Tuning an antibody against a VRR-NUC domain protein

The target is a VRR-NUC domain-containing protein, and the sequence used here may be just one domain of it. Its binding site is mostly helical, with some strand and loop, and mixes charged side chains with nonpolar ones.

Target sequence: MREKFIEKKLVSAVKKQGGLCPKFATPGFDGMPDRIILMPKGRIAFAELKAKGKKPRPLQLSRHRLLRNLGFKVYVIDDAMQIGGVLDDI

The binder is an antibody Fv, starting from these heavy and light variable domains: VH: EVQLVQSGAEVKKPGESLKISCKGSGYDFTVYWIGWVRQMPGKGLEWMGIIDPQDSDTRYSPSFQGQVTISADKSITTAYLQWSSLKASDTAMYYCARNFGYYAFKYWGQGTLVTVSS VL: DIVMTQTPLSSPVTLGQPASISCRSSQSLENGYGYTFLSWLQQRPGQPPRLLIYDATRRLSGVPDRFSGSGAGTDFTLKISRVEAEDVGVYYCMQYREYPFTFGGGTKVEIK

The two are predicted to dock like this:
């Protein structure tokens, strides 16, 4: 399953639930997750999108750990079927 | 509240067609995938396949590919499981389920008992 | 296909005593990002399956704390610390890492 296909479905699902799912651009701070998920009632999470079978880059893992240590939820999505459940968990 | 309500029990003969339904309510039907699970009498659980109702993106277990059709009609928030020609070995309980978390199936229909006998 | 091997097939237990159910997968259920695609389901007699545990260890809200999941990689355990009469039924592990999703063969828990 391709990353671009998963991304399209994620953005659509977030919109349907009243949220925003912009690309998360961080010049000068590489390895941050691809998207931020902003849901009603101030719920926030980060999403890393991967084609199934792709290995994590070490910098990405470091950034995920940093975000989790700050108290943020970080999801790695490698199948579009995971999306609904991720939104439930935020 | 999230509910999955399945169509009633069926008694059929071999060679007949059948379409059973799973109606979802209490959530946005097009955001979550619906799976189908078979349980033969006295046996364990078997995953048959899953569908995204938004665009009918469907994944079948190889054991069921070509044996059944999974479909959905998002306008009436309903998923379907269909056979073109039933066999006695299709006698089983059939459940629909909606995912939660990373695929975990939290929400289950009540089941549809299908009996196929001569 | 990922094969799920579940033991024991039957677990007769004295009321109030613990039960332990093992599940082994033919390959790792981890994604390399800290998630384990393993759930535990309970099926009471005459009822549909009920989710108890997901991500190998996370108890679903509303599930009693006498249920606990443990394990990683390929070896997983469901424990019931003190079995109650309502815990009678069949328990299944399920992997959802790879298609097709697969279940263990089930473990029947019953009061002796």
């Amino acid at each position: 399953m391709r990353e671009k296909f998963i991304e399209k479905k994620l953005v659509s699902a977030v919109k349907k639930q009243g949220g925003l799912c912009p690309k998360f651009a961080t010049p000068g701070f590489d390895g941050m997750p691809d998207r931020i998920i902003l849901m009603p009632k101030g719920r926030i999470a980060f999403a890393e999108l991967k084609a199934k079978g792709k290995k994590p880059r070490p910098l990405q893992l470091s950034r995920h750990r940093l975000l989790r240590n700050l108290g943020f939820k970080v999801y790695v999505i490698d199948d579009a079927m995971q999306i609904g459940g991720v939104l439930d968990d935020i | 509240e999230v509910q999955l309500v399945q169509s009633g029990a069926e008694v059929k003969k071999p060679g007949e067609s059948l379409k059973i339904s799973c109606k979802g309510s209490g959530y946005d039907f097009t955001v979550y995938w619906i799976g189908w699970v078979r349980q033969m009498p006295g046996k364990g659980l078997e995953w048959m396949g899953i569908i995204d109702p938004q665009d009918s993106d469907t994944r079948y277990s190889p054991s069921f590919q070509g044996q059944v059709t999974i479909s959905a009609d998002k306008s009436i928030t309903t998923a379907y499981l269909q056979w073109s020609s039933l066999k006695a070995s299709d006698t089983a309980m059939y459940y629909c389920a909606r995912n939660f978390g990373y695929y975990a199936f939290k929400y289950w229909g009540q089941g549809t008992l299908v009996t196929v006998s001569s | 296909d990922i094969v799920m091997t579940q033991t024991p097939l039957s677990s007769p237990v004295t009321l109030g005593q613990p039960a332990s159910i093992s599940c082994r997968s033919s390959q790792s259920l981890e994604n390399g990002y800290g998630y384990t695609f393993l759930s535990w389901l309970q099926q009471r007699p005459g009822q549909p399956p009920r989710l108890l545990i997901y991500d190998a260890t996370r108890r679903l809200s509303g599930v009693p704390d006498r249920f606990s999941g443990s394990g990683a990689g390929t070896d997983f355990t469901l424990k019931i610390s003190r079995v109650e009469a309502e815990d009678v039924g069949v328990y299944y592990c399920m992997q959802y890492r790879e298609y097709p999703f697969t279940f263990g063969g089930g473990t029947k828990v019953e009061i002796k």

Every structure and every effect on binding described here comes from computation, and none is measured in an experiment. Binder residues are marked heavy or light, and numbering runs sequentially along each chain instead of following an antibody scheme. Each step mutates the best design so far, called the template, and is compared with it.

Problem: What does mutating heavy Gln54 to Tyr mean for binding?

Solution: Predicted binding is essentially unaltered, so the template stays. In CDR-H2, the glutamine hydrogen bonds to target Lys16, whereas the tyrosine only grazes target Lys9 and Ser12. New contacts, from heavy Asp28 to target Lys16 and heavy Val31 to target Ala13, may offset the lost bond.

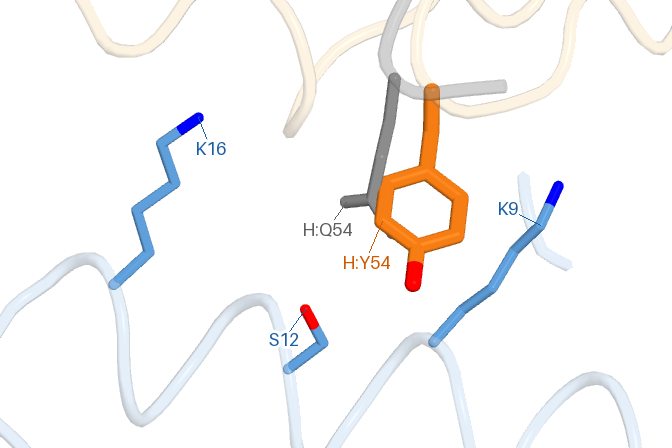
Heavy Gln54 to Tyr, with the old side chain in gray, the new one in orange, and target Lys9, Ser12 and Lys16 in blue. Only one of the repeated predictions is pictured each time, with dashes for its possible hydrogen bonds; the discussion ignores those that don't recur across predictions.

Problem: Suppose heavy Gly101 is changed to Asn. Is the antibody a poorer binder?

Solution: Yes, it is predicted to be poorer. This CDR-H3 glycine lies lightly against target Gln82, Gly85 and Val86. Asparagine adds a hydrogen bond to target Asp89, but fitting a side chain here may cost more than the bond returns.

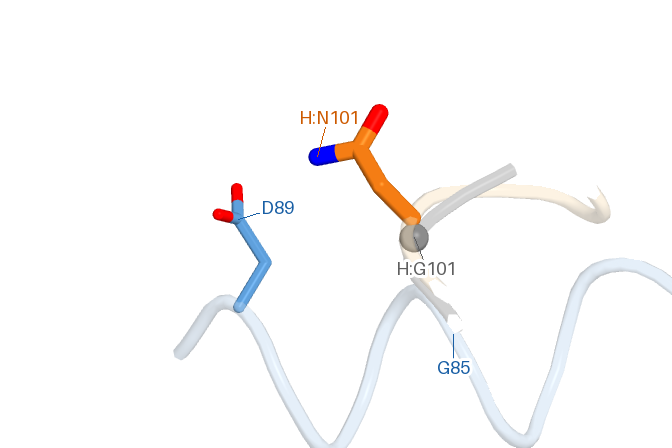
Heavy Gly101 to Asn, with target Gly85 and Asp89.

Problem: How does heavy Asp52 to Gln rank against the template?

Solution: Below it in predicted binding. The CDR-H2 aspartate forms a salt bridge with target Lys9, while neutral glutamine finds no lasting partner. Heavy Asp57 also loses its bridge to that lysine, light Arg97 its bridge to target Asp78, and light Tyr99 its hydrogen bond to target Asp79. New links from heavy Arg59 to target Asp79 and light Tyr54 to target Asp89 apparently cannot compensate.

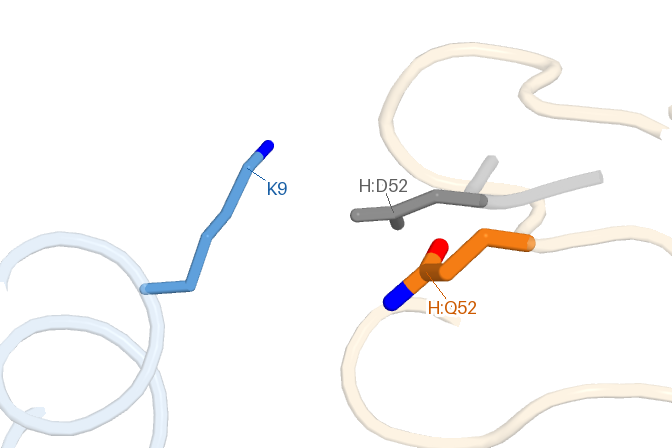
Heavy Asp52 to Gln, with target Lys9.

Problem: Is heavy Gly101 to His positive, negative or null for affinity?

Solution: Negative, by prediction. Where glycine makes only glancing contact, histidine rests against target Asp89, hydrogen bonds to it, and adds a backbone hydrogen bond with target Gly85. The contacts do not explain the drop. Since asparagine also loses, the loop may need glycine's small size or flexibility.

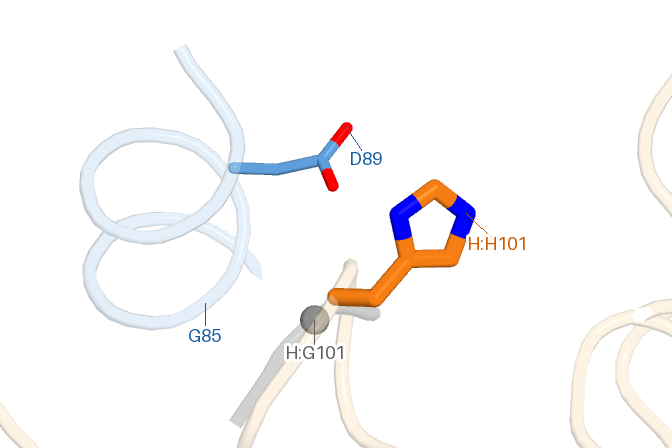
Heavy Gly101 to His, with target Gly85 and Asp89.

Problem: What is the consequence for binding of heavy Ile50 to Tyr?

Solution: Computed binding hardly moves, and the template keeps isoleucine. Both side chains reach from CDR-H2 to target Met81, although heavy Trp33 loses touch with target Ala80 in the variant. An aliphatic or an aromatic surface seems to suit the methionine about equally.

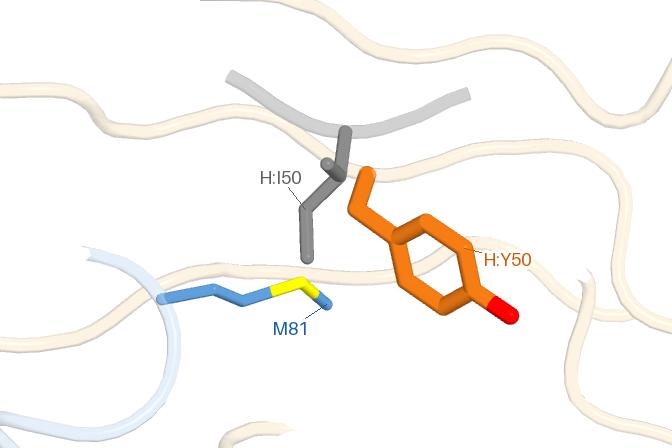
Heavy Ile50 to Tyr, with target Met81.

Problem: Would light Gly32 to Arg make this a poorer binder?

Solution: Yes, a far poorer one in the prediction. The CDR-L1 glycine just brushes target Pro56 and Leu61. With arginine, the complex cannot be modelled reliably, so its contacts are unknown. A long, charged side chain may fit badly beside this nonpolar patch.

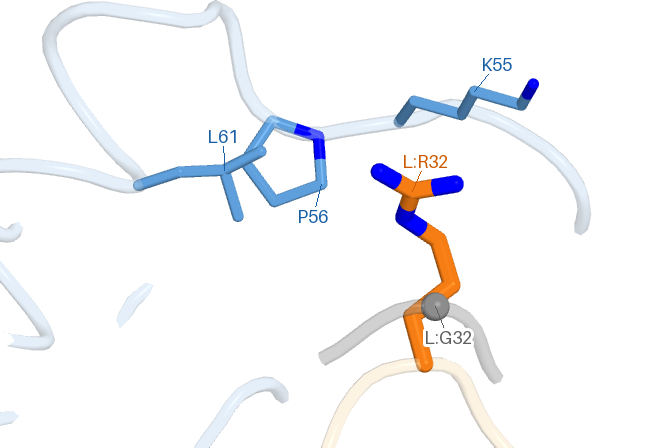
Light Gly32 to Arg, with target Lys55, Pro56 and Leu61.

Problem: Where does light Tyr33 to Arg stand relative to the template?

Solution: Far below it in predicted binding. This CDR-L1 tyrosine lies against target Lys50, Pro56 and Val76 and hydrogen bonds to the backbone of target Lys54. The arginine variant has no trustworthy placement, but a positive charge is plausibly unwelcome among lysines and nonpolar side chains.

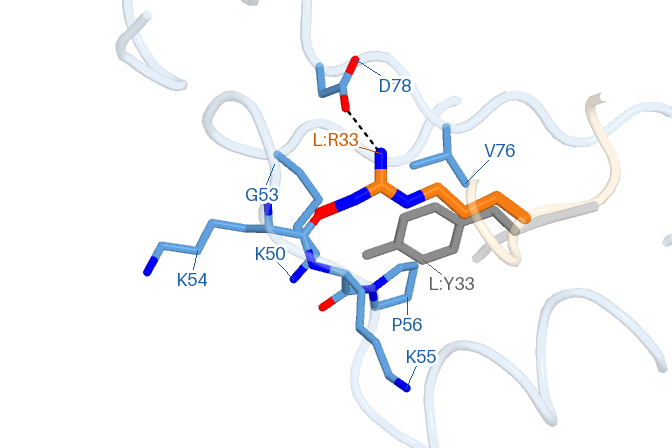
Light Tyr33 to Arg, with target residues including Lys50, Lys54, Pro56 and Val76.

Problem: Does light Tyr33 to Phe rate as positive, negative or null for affinity?

Solution: Positive, as computed, and the variant becomes the template. Removing the hydroxyl gives up the hydrogen bond to target Lys54. The ring keeps target Lys50, Pro56 and Val76 and now also meets target Leu61 and His64. This patch seems to value broader nonpolar contact above the polar bond.

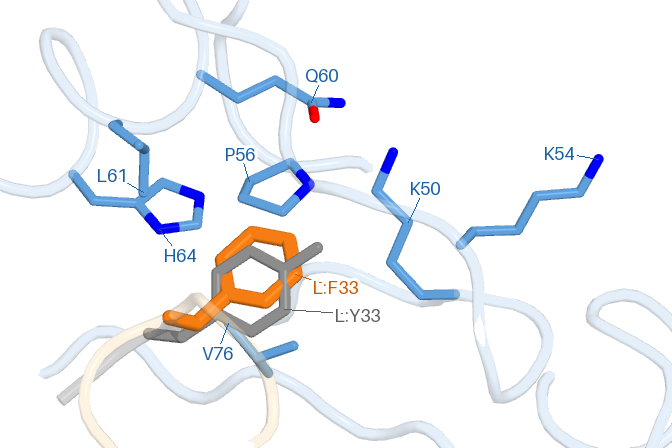
Light Tyr33 to Phe, with target residues including Lys54, Pro56, Leu61, His64 and Val76.

Problem: What happens to binding with light Tyr35 to Asp?

Solution: It is predicted to stay about the same, so the mutation is not kept. The CDR-L1 tyrosine hydrogen bonds to the backbone of target Val74, while aspartate only skims target Val76. Heavy Tyr102 gains contact with target Tyr75, so the lost bond may be either minor or compensated.

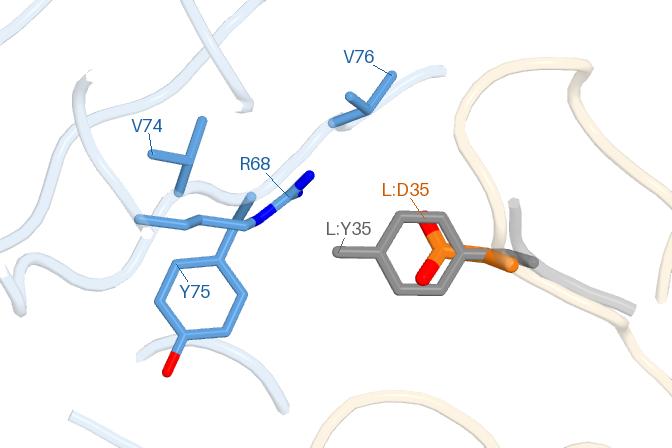
Light Tyr35 to Asp, with target Arg68, Val74, Tyr75 and Val76.

Problem: Suppose the template carries heavy Gln54 to Asp. Does it bind more poorly?

Solution: No, it is predicted to bind better, and this is the new template. The hydrogen bond to target Lys16 becomes a salt bridge, and heavy Val31 settles against the same lysine. Tyrosine makes little difference at this position, which suggests that the negative charge is what helps.

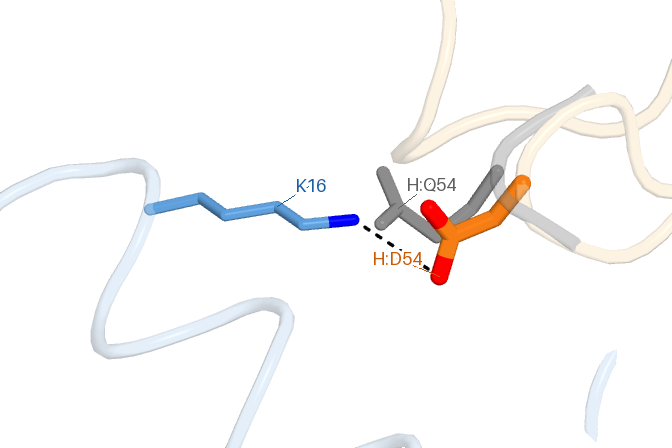
Heavy Gln54 to Asp, with target Lys16.

Problem: How should heavy Asp55 to Tyr be ranked against the template?

Solution: Far below it in modelled binding. This CDR-H2 position trades a salt bridge with target Lys9 for ring contact with target Phe5 and Lys9. Heavy Asp54 picks up a bridge to that lysine, yet the design still suffers, suggesting that bulk is a poor substitute for charge here.

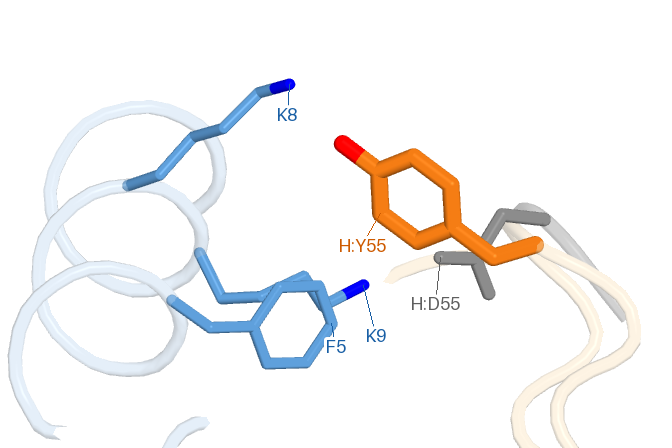
Heavy Asp55 to Tyr, with target Phe5, Lys8 and Lys9.

Problem: For affinity, is heavy Tyr102 to Phe positive, negative or null?

Solution: Null is the prediction, and tyrosine stays. In CDR-H3, it hydrogen bonds to the backbone of target Val76 and leans on target Gln82 and Val86. Phenylalanine retains only the contact with target Val86, so the hydroxyl appears dispensable.

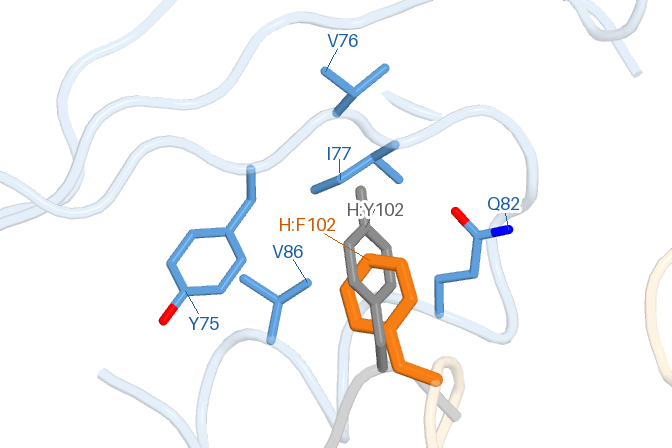
Heavy Tyr102 to Phe, with target residues including Val76, Gln82 and Val86.

Problem: What do heavy Asp28 to Ile and heavy Tyr103 to Gly together do to binding?

Solution: They enhance predicted binding, and both enter the template. In CDR-H1, the aspartate scarcely reaches target Lys16, while isoleucine lies along target Lys16 and Gln17. In CDR-H3, the tyrosine's contact with target Met81 and Gln82 shrinks to a faint touch on the methionine.

Elsewhere, heavy Asp54 gains a salt bridge to target Lys9, light Phe33 exchanges target Lys50 and His64 for Lys55, and light Phe37 leaves target Gln82. The gain could reflect new nonpolar contact, room for the interface to settle, or both, and neither mutation can be credited alone.

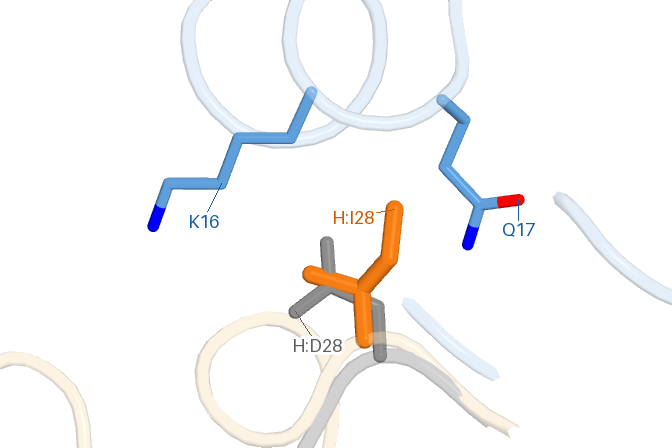
Heavy Asp28 to Ile, with target Lys16 and Gln17.

Problem: With heavy Val31 to Ala and heavy Trp33 to Thr, would the binder be poorer?

Solution: Yes, it is expected to be. Both CDR-H1 side chains shrink. Alanine gives up valine's hold on target Ala13 and Lys16 and only grazes target Gln17 and Gly84, while threonine keeps target Met81 but loses target Ala80.

Heavy Ile50, Asp57 and Arg59 gain contact with target Met81, but packing is lost between heavy Asn99 and that methionine, light Phe33 and target Lys55, and light Tyr99 and target Asp79. Reduced nonpolar bulk is a plausible cause, though the mutations' effects cannot be separated.

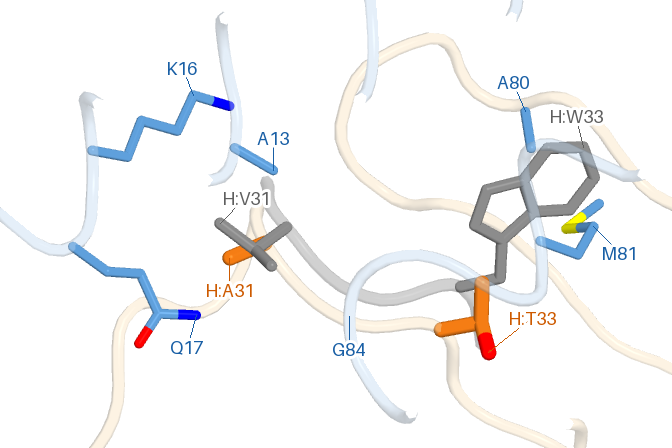
Heavy Val31 to Ala and heavy Trp33 to Thr, with target residues including Ala13, Lys16, Ala80 and Met81.

Problem: Where does heavy Val31 to Ile, paired with heavy Gly103 to Phe, rank?

Solution: Below the template in computed binding. Isoleucine keeps target Ala13 and Lys16 and adds target Gln17, and heavy Phe100 meets target Asp88. The new phenylalanine finds no stable contact, where glycine lightly touches target Met81. The contacts do not clearly explain the loss, and extra bulk at either position could be responsible.

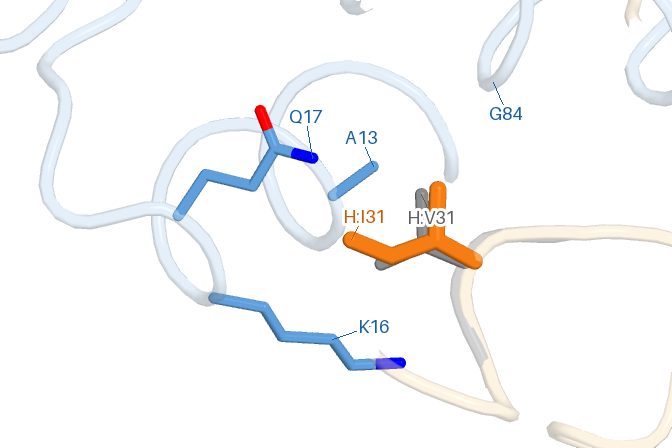
Heavy Val31 to Ile, with target Ala13, Lys16, Gln17 and Gly84.

Problem: Are heavy Ile28 to Glu and light Phe33 to Met jointly positive, negative or null for affinity?

Solution: Null, as modelled, so neither is kept. Glutamate holds target Lys16 but drops Gln17, and methionine holds target Pro56, Leu61 and Val76 but drops Lys55. Other gains may balance these losses: heavy Ile50 meets target Met81, heavy Phe100 meets target Asp88, and heavy Gly101 forms a backbone hydrogen bond with target Gly85.

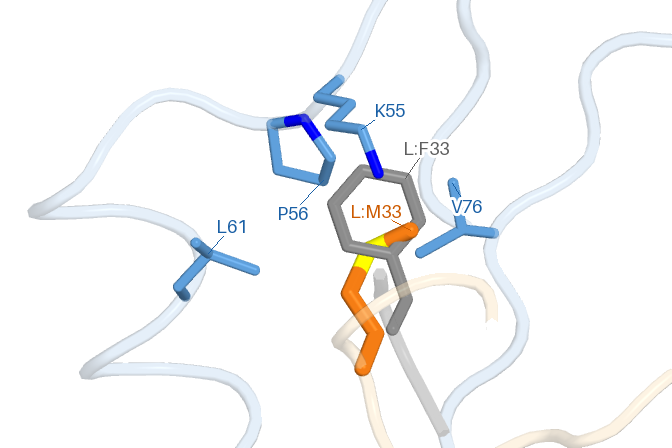
Light Phe33 to Met, with target Lys55, Pro56, Leu61 and Val76.

Problem: How does heavy Tyr32 to His affect binding?

Solution: Predicted binding is about unchanged, and the template stands. Histidine preserves this CDR-H1 residue's contact with target Gly84 and hydrogen bond to target Asp88, which may be its essential job, but loses the bond to target Gln17. Light Phe33 regains target Lys50 and His64, while heavy Ile28 leaves target Lys16, heavy Asp54 releases target Lys9, and heavy Asn99 no longer presses against target Met81.

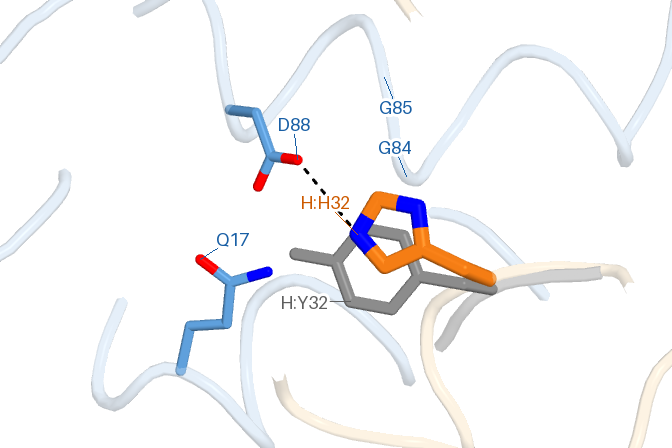
Heavy Tyr32 to His, with target Gln17, Gly84, Gly85 and Asp88.

Problem: Suppose heavy Trp33 is mutated to Arg. Is the result a poorer binder?

Solution: Yes, far poorer by prediction. Tryptophan covers target Ala80 and Met81, whereas arginine reaches only the methionine. Light Tyr99 also loses both its hydrogen bond and its packing with target Asp79. A flexible, charged side chain probably cannot replace a broad ring on this nonpolar surface.

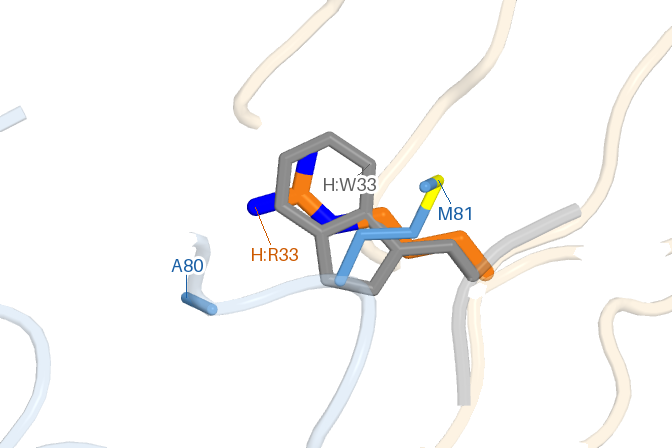
Heavy Trp33 to Arg, with target Ala80 and Met81.

The best design overall is the template from step 13, which combines light Tyr33 to Phe, heavy Gln54 to Asp, heavy Asp28 to Ile and heavy Tyr103 to Gly. Its predicted binding is far better than that of the start, and its interface is modelled with confidence.

Final sequence: VH: EVQLVQSGAEVKKPGESLKISCKGSGYIFTVYWIGWVRQMPGKGLEWMGIIDPDDSDTRYSPSFQGQVTISADKSITTAYLQWSSLKASDTAMYYCARNFGYGAFKYWGQGTLVTVSS VL: DIVMTQTPLSSPVTLGQPASISCRSSQSLENGFGYTFLSWLQQRPGQPPRLLIYDATRRLSGVPDRFSGSGAGTDFTLKISRVEAEDVGVYYCMQYREYPFTFGGGTKVEIK

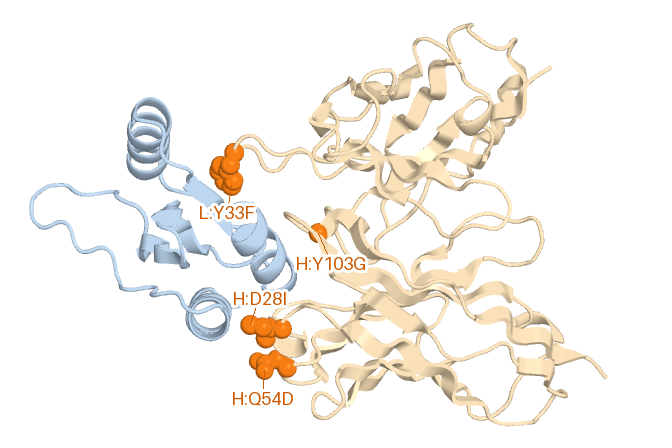
The whole final complex, with the target in pale blue, the binder in pale orange, and side chains that differ from the start as orange spheres.

So what does this target want? The predictions favor aspartates at heavy 52, 54 and 55, facing target Lys9 and Lys16. They favor tryptophan at heavy 33 over target Ala80 and Met81, and a nonpolar side chain at light 33 against target Pro56, Leu61 and Val76. Phenylalanine beats tyrosine there, and methionine looks tolerable, though it is tested only in a pair.

Rings at heavy 32 and 102 contact target Asp88 and Val86, respectively, and both accept a related ring. Heavy Arg98 pairs with target Asp88, heavy Asn99 and light Phe101 meet target Met81, and light Tyr99 bonds to target Asp79, but no step mutates them. Isoleucine at heavy 28, valine at heavy 31 and glycine at heavy 103 are favored on the evidence of paired mutations only.

The predictions argue against arginine at light 32, light 33 or heavy 33, against removing the charge at heavy 52 or 55, and against replacing heavy Gly101, even when the new side chain offers a hydrogen bond.